The starting design was a 66-residue minibinder against a recombinase domain-containing protein from Paludibaculum, possibly just one domain of it. Every structure and binding effect described here was computed, not measured.

Target sequence: MGKSERVREVLTGPLTPGELDRRAAEGWHPVAVEWERLVDPAADWRPPVQEVPYGLRVAADNKHLEEHPEEVEIMLGILEGIVEDRPMSRIADELNRRGFRMRTDEAWTQSGVFELLPRLIDFSPRLFKREEWIERRRKLRHAAV

Starting binder: GDKRVEIFAQEVKREGGTRTLTVYLMVYDPDDPLSFEILANATVTLPADADRAARLVITFVRDDDD

In silico complex, binder last:
Amino acid sequence: MGKSERVREVLTGPLTPGELDRRAAEGWHPVAVEWERLVDPAADWRPPVQEVPYGLRVAADNKHLEEHPEEVEIMLGILEGIVEDRPMSRIADELNRRGFRMRTDEAWTQSGVFELLPRLIDFSPRLFKREEWIERRRKLRHAAV
Amino acid sequence: GDKRVEIFAQEVKREGGTRTLTVYLMVYDPDDPLSFEILANATVTLPADADRAARLVITFVRDDDD
């Protein structure tokens, strides 16, 4: 006998990992999200403005995230600069010379590089292990003459 | 590690005094940052200056003891 309970909950604030964990412990799993238009908008809550994680993009099927090739290349370039002790202003200049821009379509700045570091740190264990990183390090050493 | 669920928003279009927003309900393995899978998404078009004209609703389901 298939039993299923459903509940719809209006978000009054951002969902936190602890709140989702509590609901999962009670057997609740999120399955849908909807927008509800307000006839008389006076809501205190606003949608989260958190963007898709840097280095990723929504795939054309609208069902998966995939690597964003340009953003991954940017992260690899920043990682490279940090490992070689380059100042962040030089890293930004190098990104700009290669034609890369921030998501805001502005030129890279030292502060832009700095603000990306937490994301890069989250990815660094996987970036260090990637064949792309190993090959890039090898090519860079051959070109540094 | 345990799978995590997060919600992300993306402005997919801004044109003629309106903005179009998509939210994504995603699940991923924190030990694999490329494991993201979109469980659900929803899109709304609002006047550009009416951020409060809509709110999010999430549907939760509970099955028999798992």

The binder lay against the target with four strands. The fourth, around Arg55 to Arg62, made backbone hydrogen bonds with target strands on both sides, along Glu5 to Leu11 and His29 to Glu36. Binder Phe60 sat among target Leu20, Arg23, Trp28 and Pro30, while other nonpolar side chains covered target Trp35 and a patch around Pro53 and Leu65. Each round mutated the incumbent, the best binder so far.

## Round 1

Versus the starting design, Phe36Tyr with Ala42Gly was predicted to bind better, and became the incumbent. Binder Tyr36 kept the old ring's contacts with target Pro53, Leu56 and Leu65. Gly42 gave up alanine's contacts with target Val33, Glu34 and Trp35 for a backbone hydrogen bond to Val33. Glycine's flexibility may have let the strand settle differently, but neither mutation was tested alone.

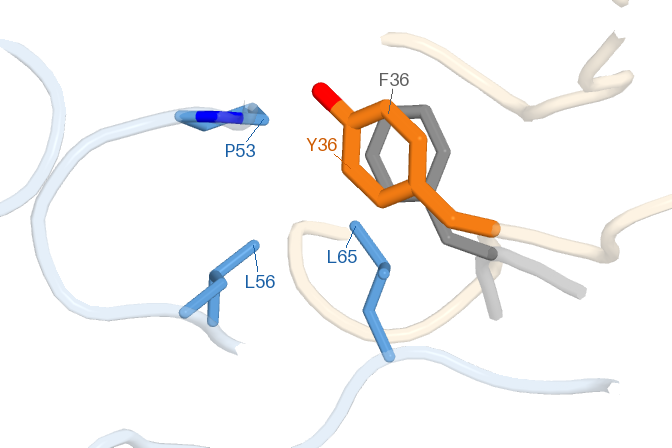
Phe36Tyr beside target Pro53, Leu56 and Leu65, with the old binder laid onto the new pose, the old side chain gray, the new one orange and target residues blue. In every panel, a dashed line is a polar contact in that particular model; the discussion ignores those that don't recur across predictions.

## Round 2

Glu6Lys with Leu25Phe left the predicted hold far looser, and the binder could not be placed reliably. In the incumbent, Glu6 hydrogen-bonded to target Gln50 and Leu25 rested against target Leu15 and Pro30. Lysine may have broken that bond, or the rigid ring may have been too bulky.

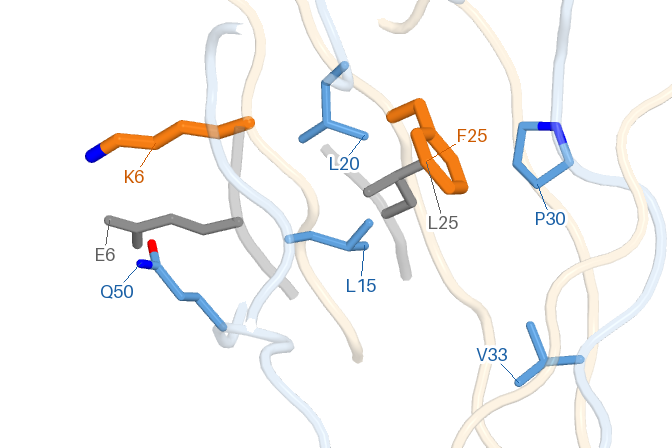
Leu25Phe and Glu6Lys with target Leu15, Pro30 and Gln50.

## Round 3

For Ala40Gln, Ala53Ile and Asp64Arg, the computed binding outlook was neutral, so the incumbent stayed. Binder Ile53 reached beyond target Trp35 to Pro47 and Val49, and Arg64 removed a like-charge pairing with target Glu5. However, Gln40 lost target Ala32 and binder Ile7 lost target Val49, so gains and losses may have cancelled.

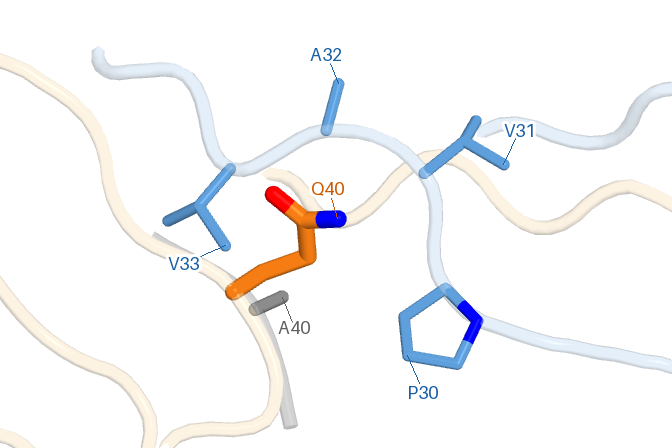
Ala40Gln beside target Pro30, Val31, Ala32 and Val33.

## Round 4

The Val5Leu and Met26Ile variant was predicted to be strongly detrimental to binding. Binder Leu5 still touched target Leu15, Thr16, Pro17 and Leu20, and Ile26 still met target Leu65. A backbone hydrogen bond from binder Ala9 to target Val52 disappeared, but the contacts otherwise explained little of the drop.

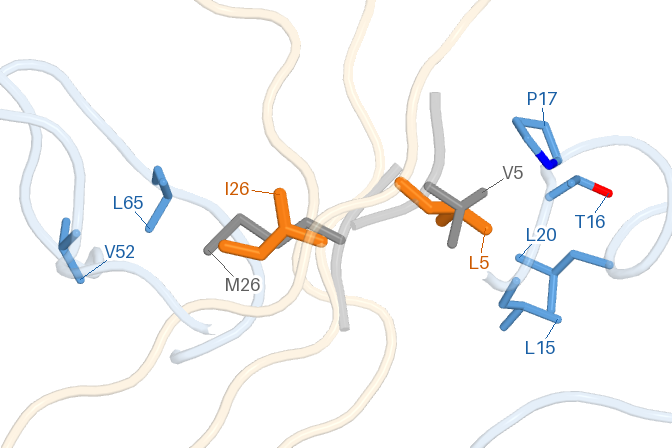
Val5Leu and Met26Ile with target Leu15, Pro17, Leu20 and Leu65.

## Round 5

Against the incumbent, Asn41Arg with Arg52Leu was predicted to bind better, and both were carried forward. Binder Arg41 kept its backbone bond to target Val33 and also reached target Asn62, hydrogen-bonding to its backbone. Leu52 replaced a positive charge near target Arg46 with nonpolar contact to target Trp35 and Val49. Either the added reach or the relief of repulsion could have outweighed the loss of binder Gly42's backbone bond.

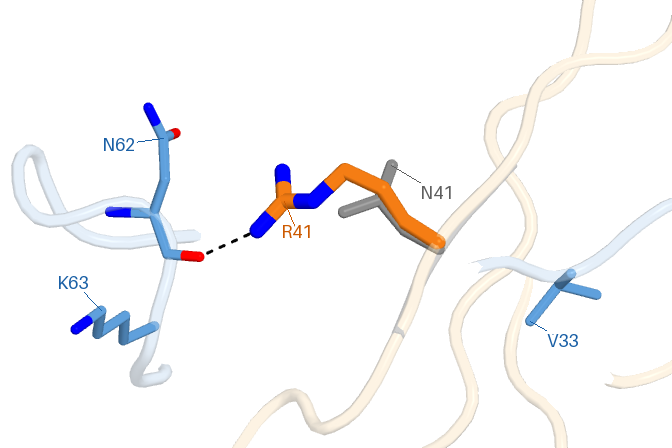
Asn41Arg beside target Val33, Asn62 and Lys63.

## Round 6

Ala54Gly with Thr59Val left the modelled grip about as it was, and neither was kept. Without a methyl group, binder Gly54 only grazed target Trp35. Val59, shaped like threonine but nonpolar, preserved the backbone bonds and extended its side-chain contact from target Val31 to Ala32 and Glu34, perhaps compensating.

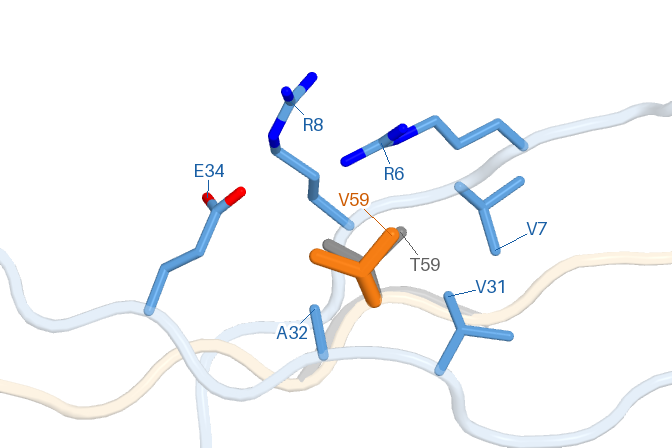
Thr59Val beside target Val31, Ala32 and Glu34.

## Round 7

With Phe60Trp and Val61Arg, the predicted binding outlook was little changed, and the incumbent remained. Binder Trp60 occupied the same pocket, adding contact with target Leu15 and a hydrogen bond to target Glu9, which phenylalanine's ring cannot donate. Arg61 placed a positive charge near target Arg6, possibly offsetting any gain.

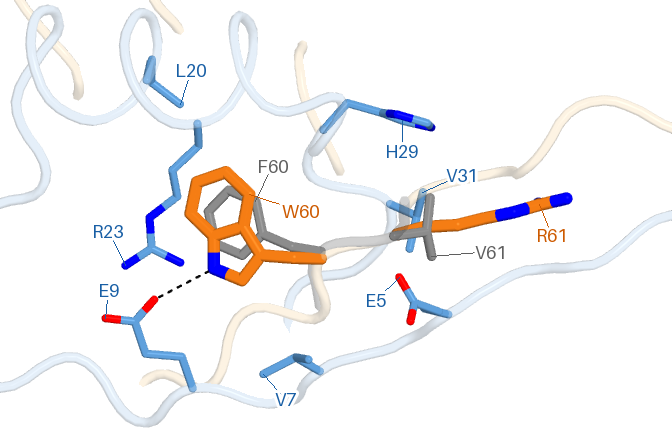
Phe60Trp and Val61Arg with target Glu9, Leu20, Arg23, His29 and Val31.

## Round 8

The verdict on Phe8Met, Ile38Val and Ala54Ile was a large predicted loss of binding. Binder Met8 lost the ring's contact with target Gln50, the shorter Val38 traded target Val58 for Asn62, and Ile54 found nothing beyond target Trp35. Binder Pro33 also left target Phe123 and Arg126, suggesting that this side of the interface had loosened.

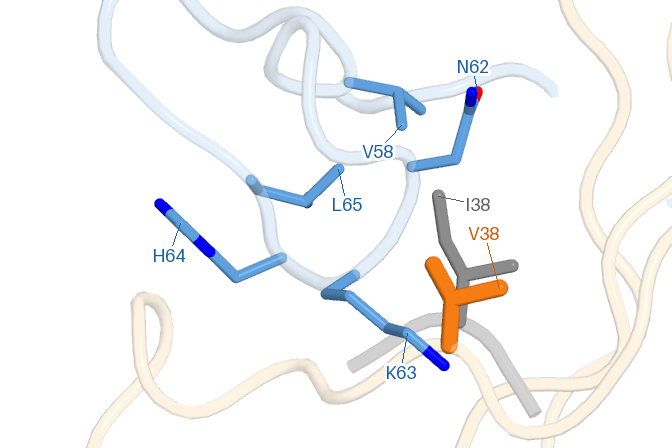
Ile38Val beside target Val58, Asn62 and Lys63.

## Round 9

Relative to the incumbent, Gln10Met with Phe60Gln was expected to bind far worse, and no dependable complex emerged. Binder Gln10 had only brushed the target, whereas Phe60 had filled the pocket by target Leu20, Trp28 and Pro30. Putting a polar amide in that ring's place was the likelier cause.

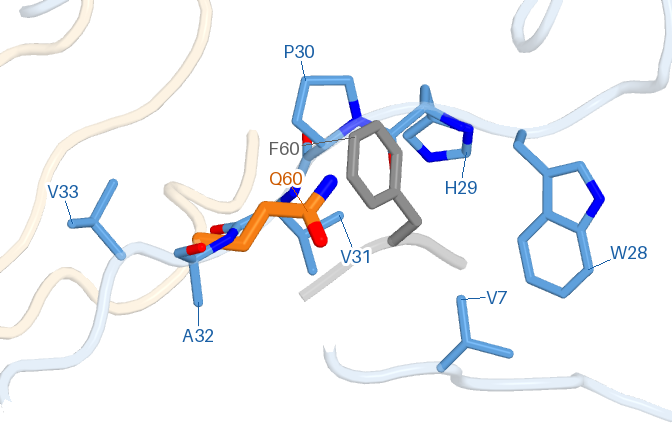
Phe60Gln near target Trp28, His29 and Pro30, with the variant laid onto the earlier design's pose.

## Round 10

Gln10Leu with Gly42Phe greatly weakened the predicted hold. Binder Leu10 found no lasting partner. Phe42 spread across target Pro30 to Val33, but binder Ala40 lost target Pro30, Leu25 lost target Leu15, and Ala9 lost its bond to target Val52. The ring may have made room by displacing useful contacts.

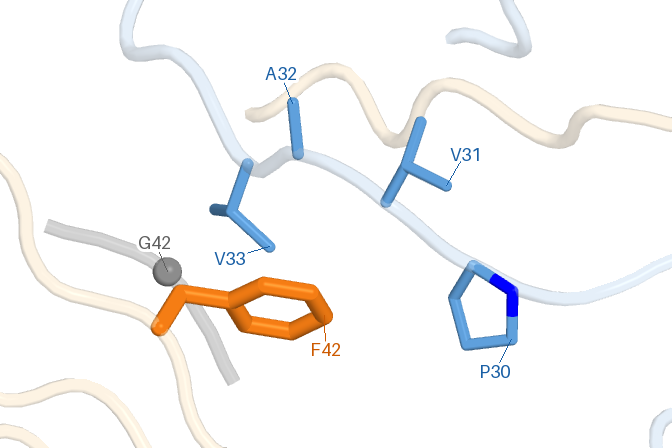
Gly42Phe beside target Pro30 to Val33, with the old binder laid onto the new pose.

## Round 11

The computed binding outlook for Leu25Tyr, Val44Phe and Thr59Leu was strongly negative, with the binder's position left uncertain. The original side chains had touched target Leu15 and Pro30, Trp35, and Val31, respectively. All three replacements were larger, so crowding was plausible, though it could not be pinned on any one.

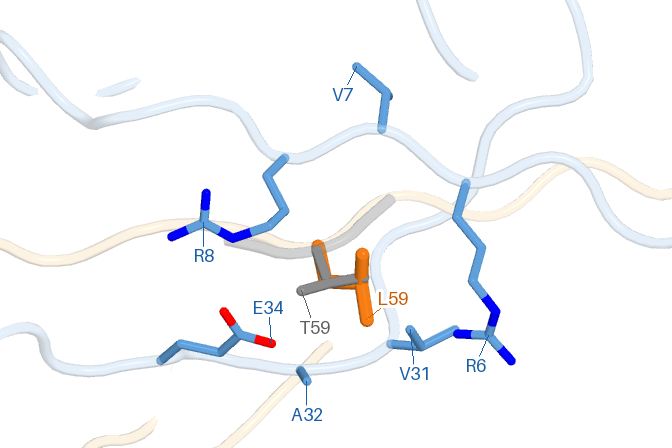
Thr59Leu beside target Arg8, Val31, Ala32 and Glu34.

## Round 12

Arg41Leu with Thr59Val was judged highly detrimental to predicted binding. Binder Leu41 touched target Pro30 and Val33 but lost the hydrogen bonds to Val33 and Asn62, and binder Leu25 lost its target contacts. Val59 behaved as in round 6, where the pair was neutral, so suspicion fell mainly on losing the arginine.

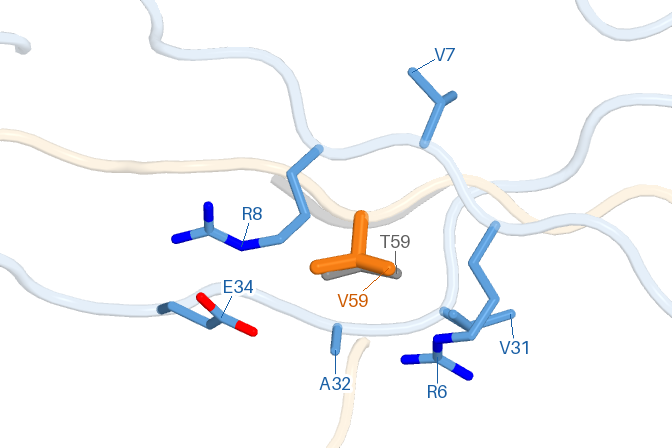
Thr59Val with target Arg8, Val31, Ala32 and Glu34.

## Round 13

Compared with the incumbent, Ile58Val with Val61Glu was predicted to bind about equally well, and was not adopted. Binder Glu61 formed a salt bridge with target Arg6, while the shorter Val58 kept target Leu11 but lost Val33. An exposed salt bridge often gains little over contact with water, and lost packing may have absorbed the rest.

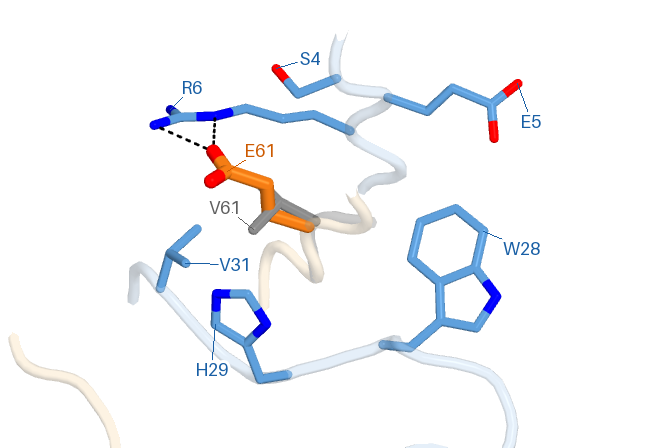
Val61Glu beside target Ser4, Arg6, His29 and Val31.

## Round 14

Pro33Glu, Leu39Glu and Leu52Met left the modelled hold much looser. Binder Glu33 gained a salt bridge to target Arg119 but abandoned Phe123 and Arg126. Glu39 remained marginal, and Met52 kept leucine's partners. Binder Ile7 and Tyr36 also lost contacts, perhaps because the loop shifted without proline's rigidity.

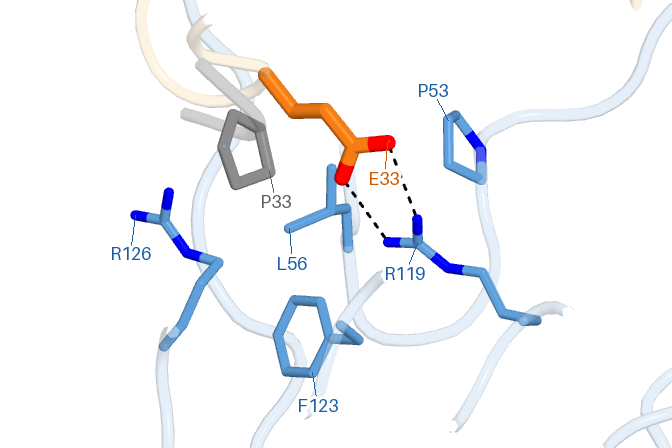
Pro33Glu with target Leu56, Arg119, Phe123 and Arg126.

## Round 15

For Lys3Asn, Glu6His and Phe60Gln, the predicted binding outlook was very poor, and the complex could not be modelled with confidence. Binder Lys3 had touched target Pro17, and Glu6 had bonded to target Gln50. The mutation shared with round 9 again suggested that the pocket needed its ring.

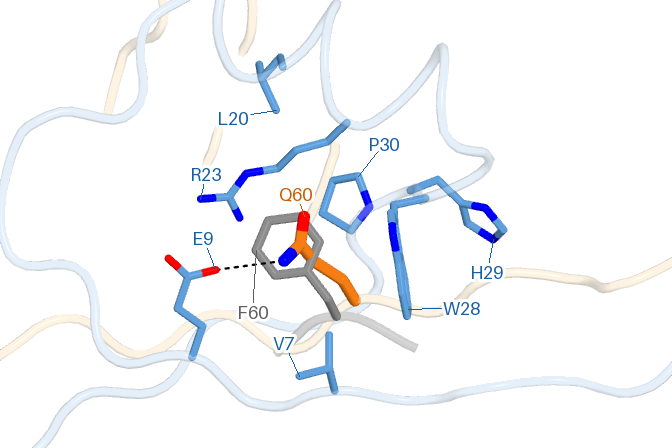
Phe60Gln among target Leu20, Arg23, Trp28 and Pro30.

## Round 16

The Leu25Gly and Arg55Phe variant came out as severely detrimental to computed binding, with no trustworthy placement. Glycine removed the binder side chain that had met target Leu15 and Pro30. Phenylalanine could not replace binder Arg55's salt bridges to target Glu36 and Asp44. Either loss might have sufficed.

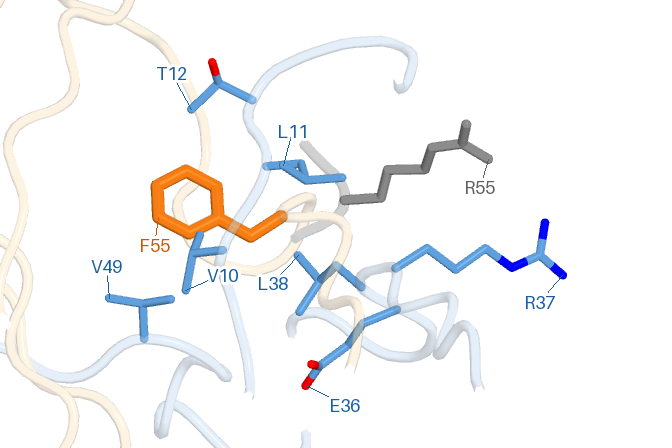
Arg55Phe beside target Val10, Glu36 and Leu38.

## Round 17

Versus the incumbent, Ile38His with Phe60Glu was predicted to bind far worse, again without a credible arrangement. Binder Ile38 had lain against target Val58 and Lys63, where histidine would be more polar. Glu60 would bring a negative charge into a largely nonpolar pocket beside target Glu9, probably at considerable cost.

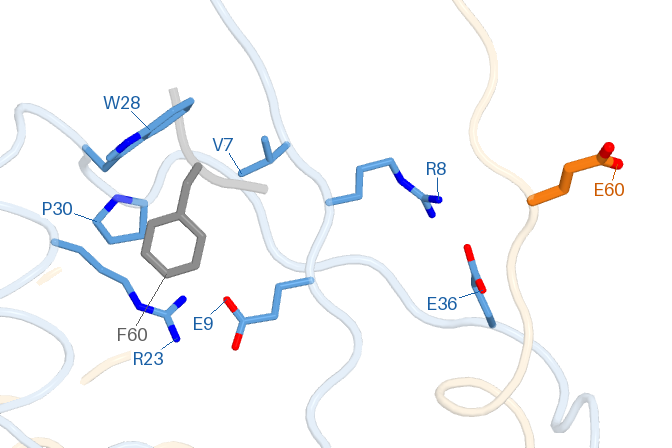
Phe60Glu near target Glu9, Arg23, Trp28 and Pro30, with the variant laid onto the earlier design's pose.

## Round 18

Leu25Gln with Leu52Ala sharply loosened the expected hold. Binder Gln25 hardly reached target Leu15 and Pro30, and Ala52 lost target Trp35 and Val49. Both mutations gave up nonpolar contact, which probably explained the decline.

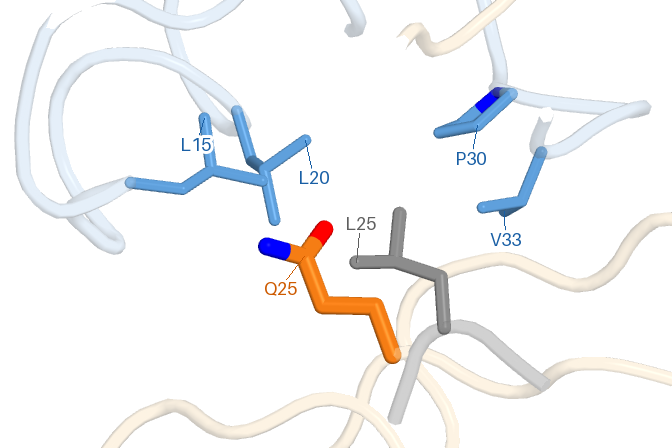
Leu25Gln beside target Leu15, Leu20, Pro30 and Val33.

## Round 19

The computed binding outlook for Ala53Asp, Thr59Ile and Phe60Trp was positive, and this variant became the incumbent. Binder Asp53 turned a glancing contact into a salt bridge with target Arg46. Ile59 kept its backbone bonds and reached beyond target Val31 to Arg8, Ala32 and Glu34. Trp60 again added target Leu15 and the hydrogen bond to Glu9, this time without round 7's arginine next door. The credit could not be divided among the three.

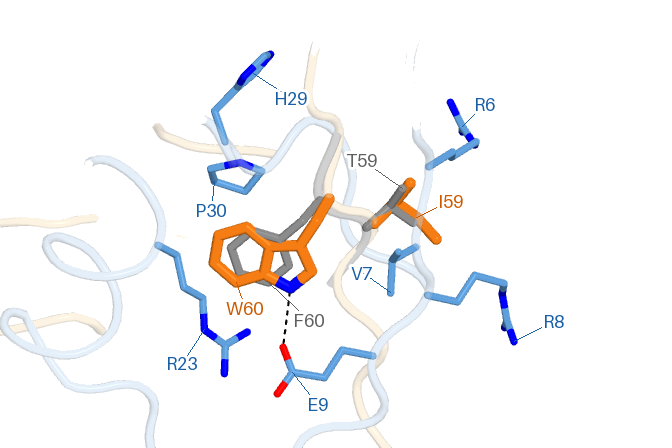
Phe60Trp and Thr59Ile with target Arg8, Glu9, Arg23 and Pro30.

## What the target wants

The best design came from round 19 and carried Phe36Tyr, Asn41Arg, Ala42Gly, Arg52Leu, Ala53Asp, Thr59Ile and Phe60Trp. It was predicted to bind far better than the start, with a confidently modelled interface.

Final binder: GDKRVEIFAQEVKREGGTRTLTVYLMVYDPDDPLSYEILARGTVTLPADADLDARLVIIWVRDDDD

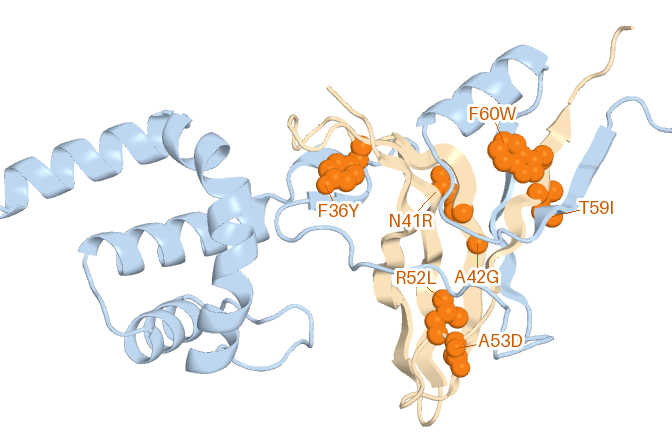
The final complex, with the target pale blue, the binder pale orange and side chains that differ from the start as orange spheres.

The predictions favored a binder whose fourth strand paired with target backbone on both sides, with a large aromatic at binder position 60 and a beta-branched residue such as isoleucine at 59. They favored leucine at binder 25 against target Pro30, leucine at 52 against target Trp35, and an aromatic at 36 by target Pro53 and Leu65. Among polar contacts, they favored binder Arg55 facing target Glu36 and Asp44, Asp53 facing target Arg46, and Arg41 reaching target Asn62.

Because mutations always came in groups, the cautions are inferences. The predictions argued against glutamine or glutamate at binder 60, a bulky ring at 42, and enlarging, removing or making polar the side chain at 25. Binder Phe8, Pro33 and Ile38 also seemed best preserved, and new contacts appeared to offer little when they displaced existing ones.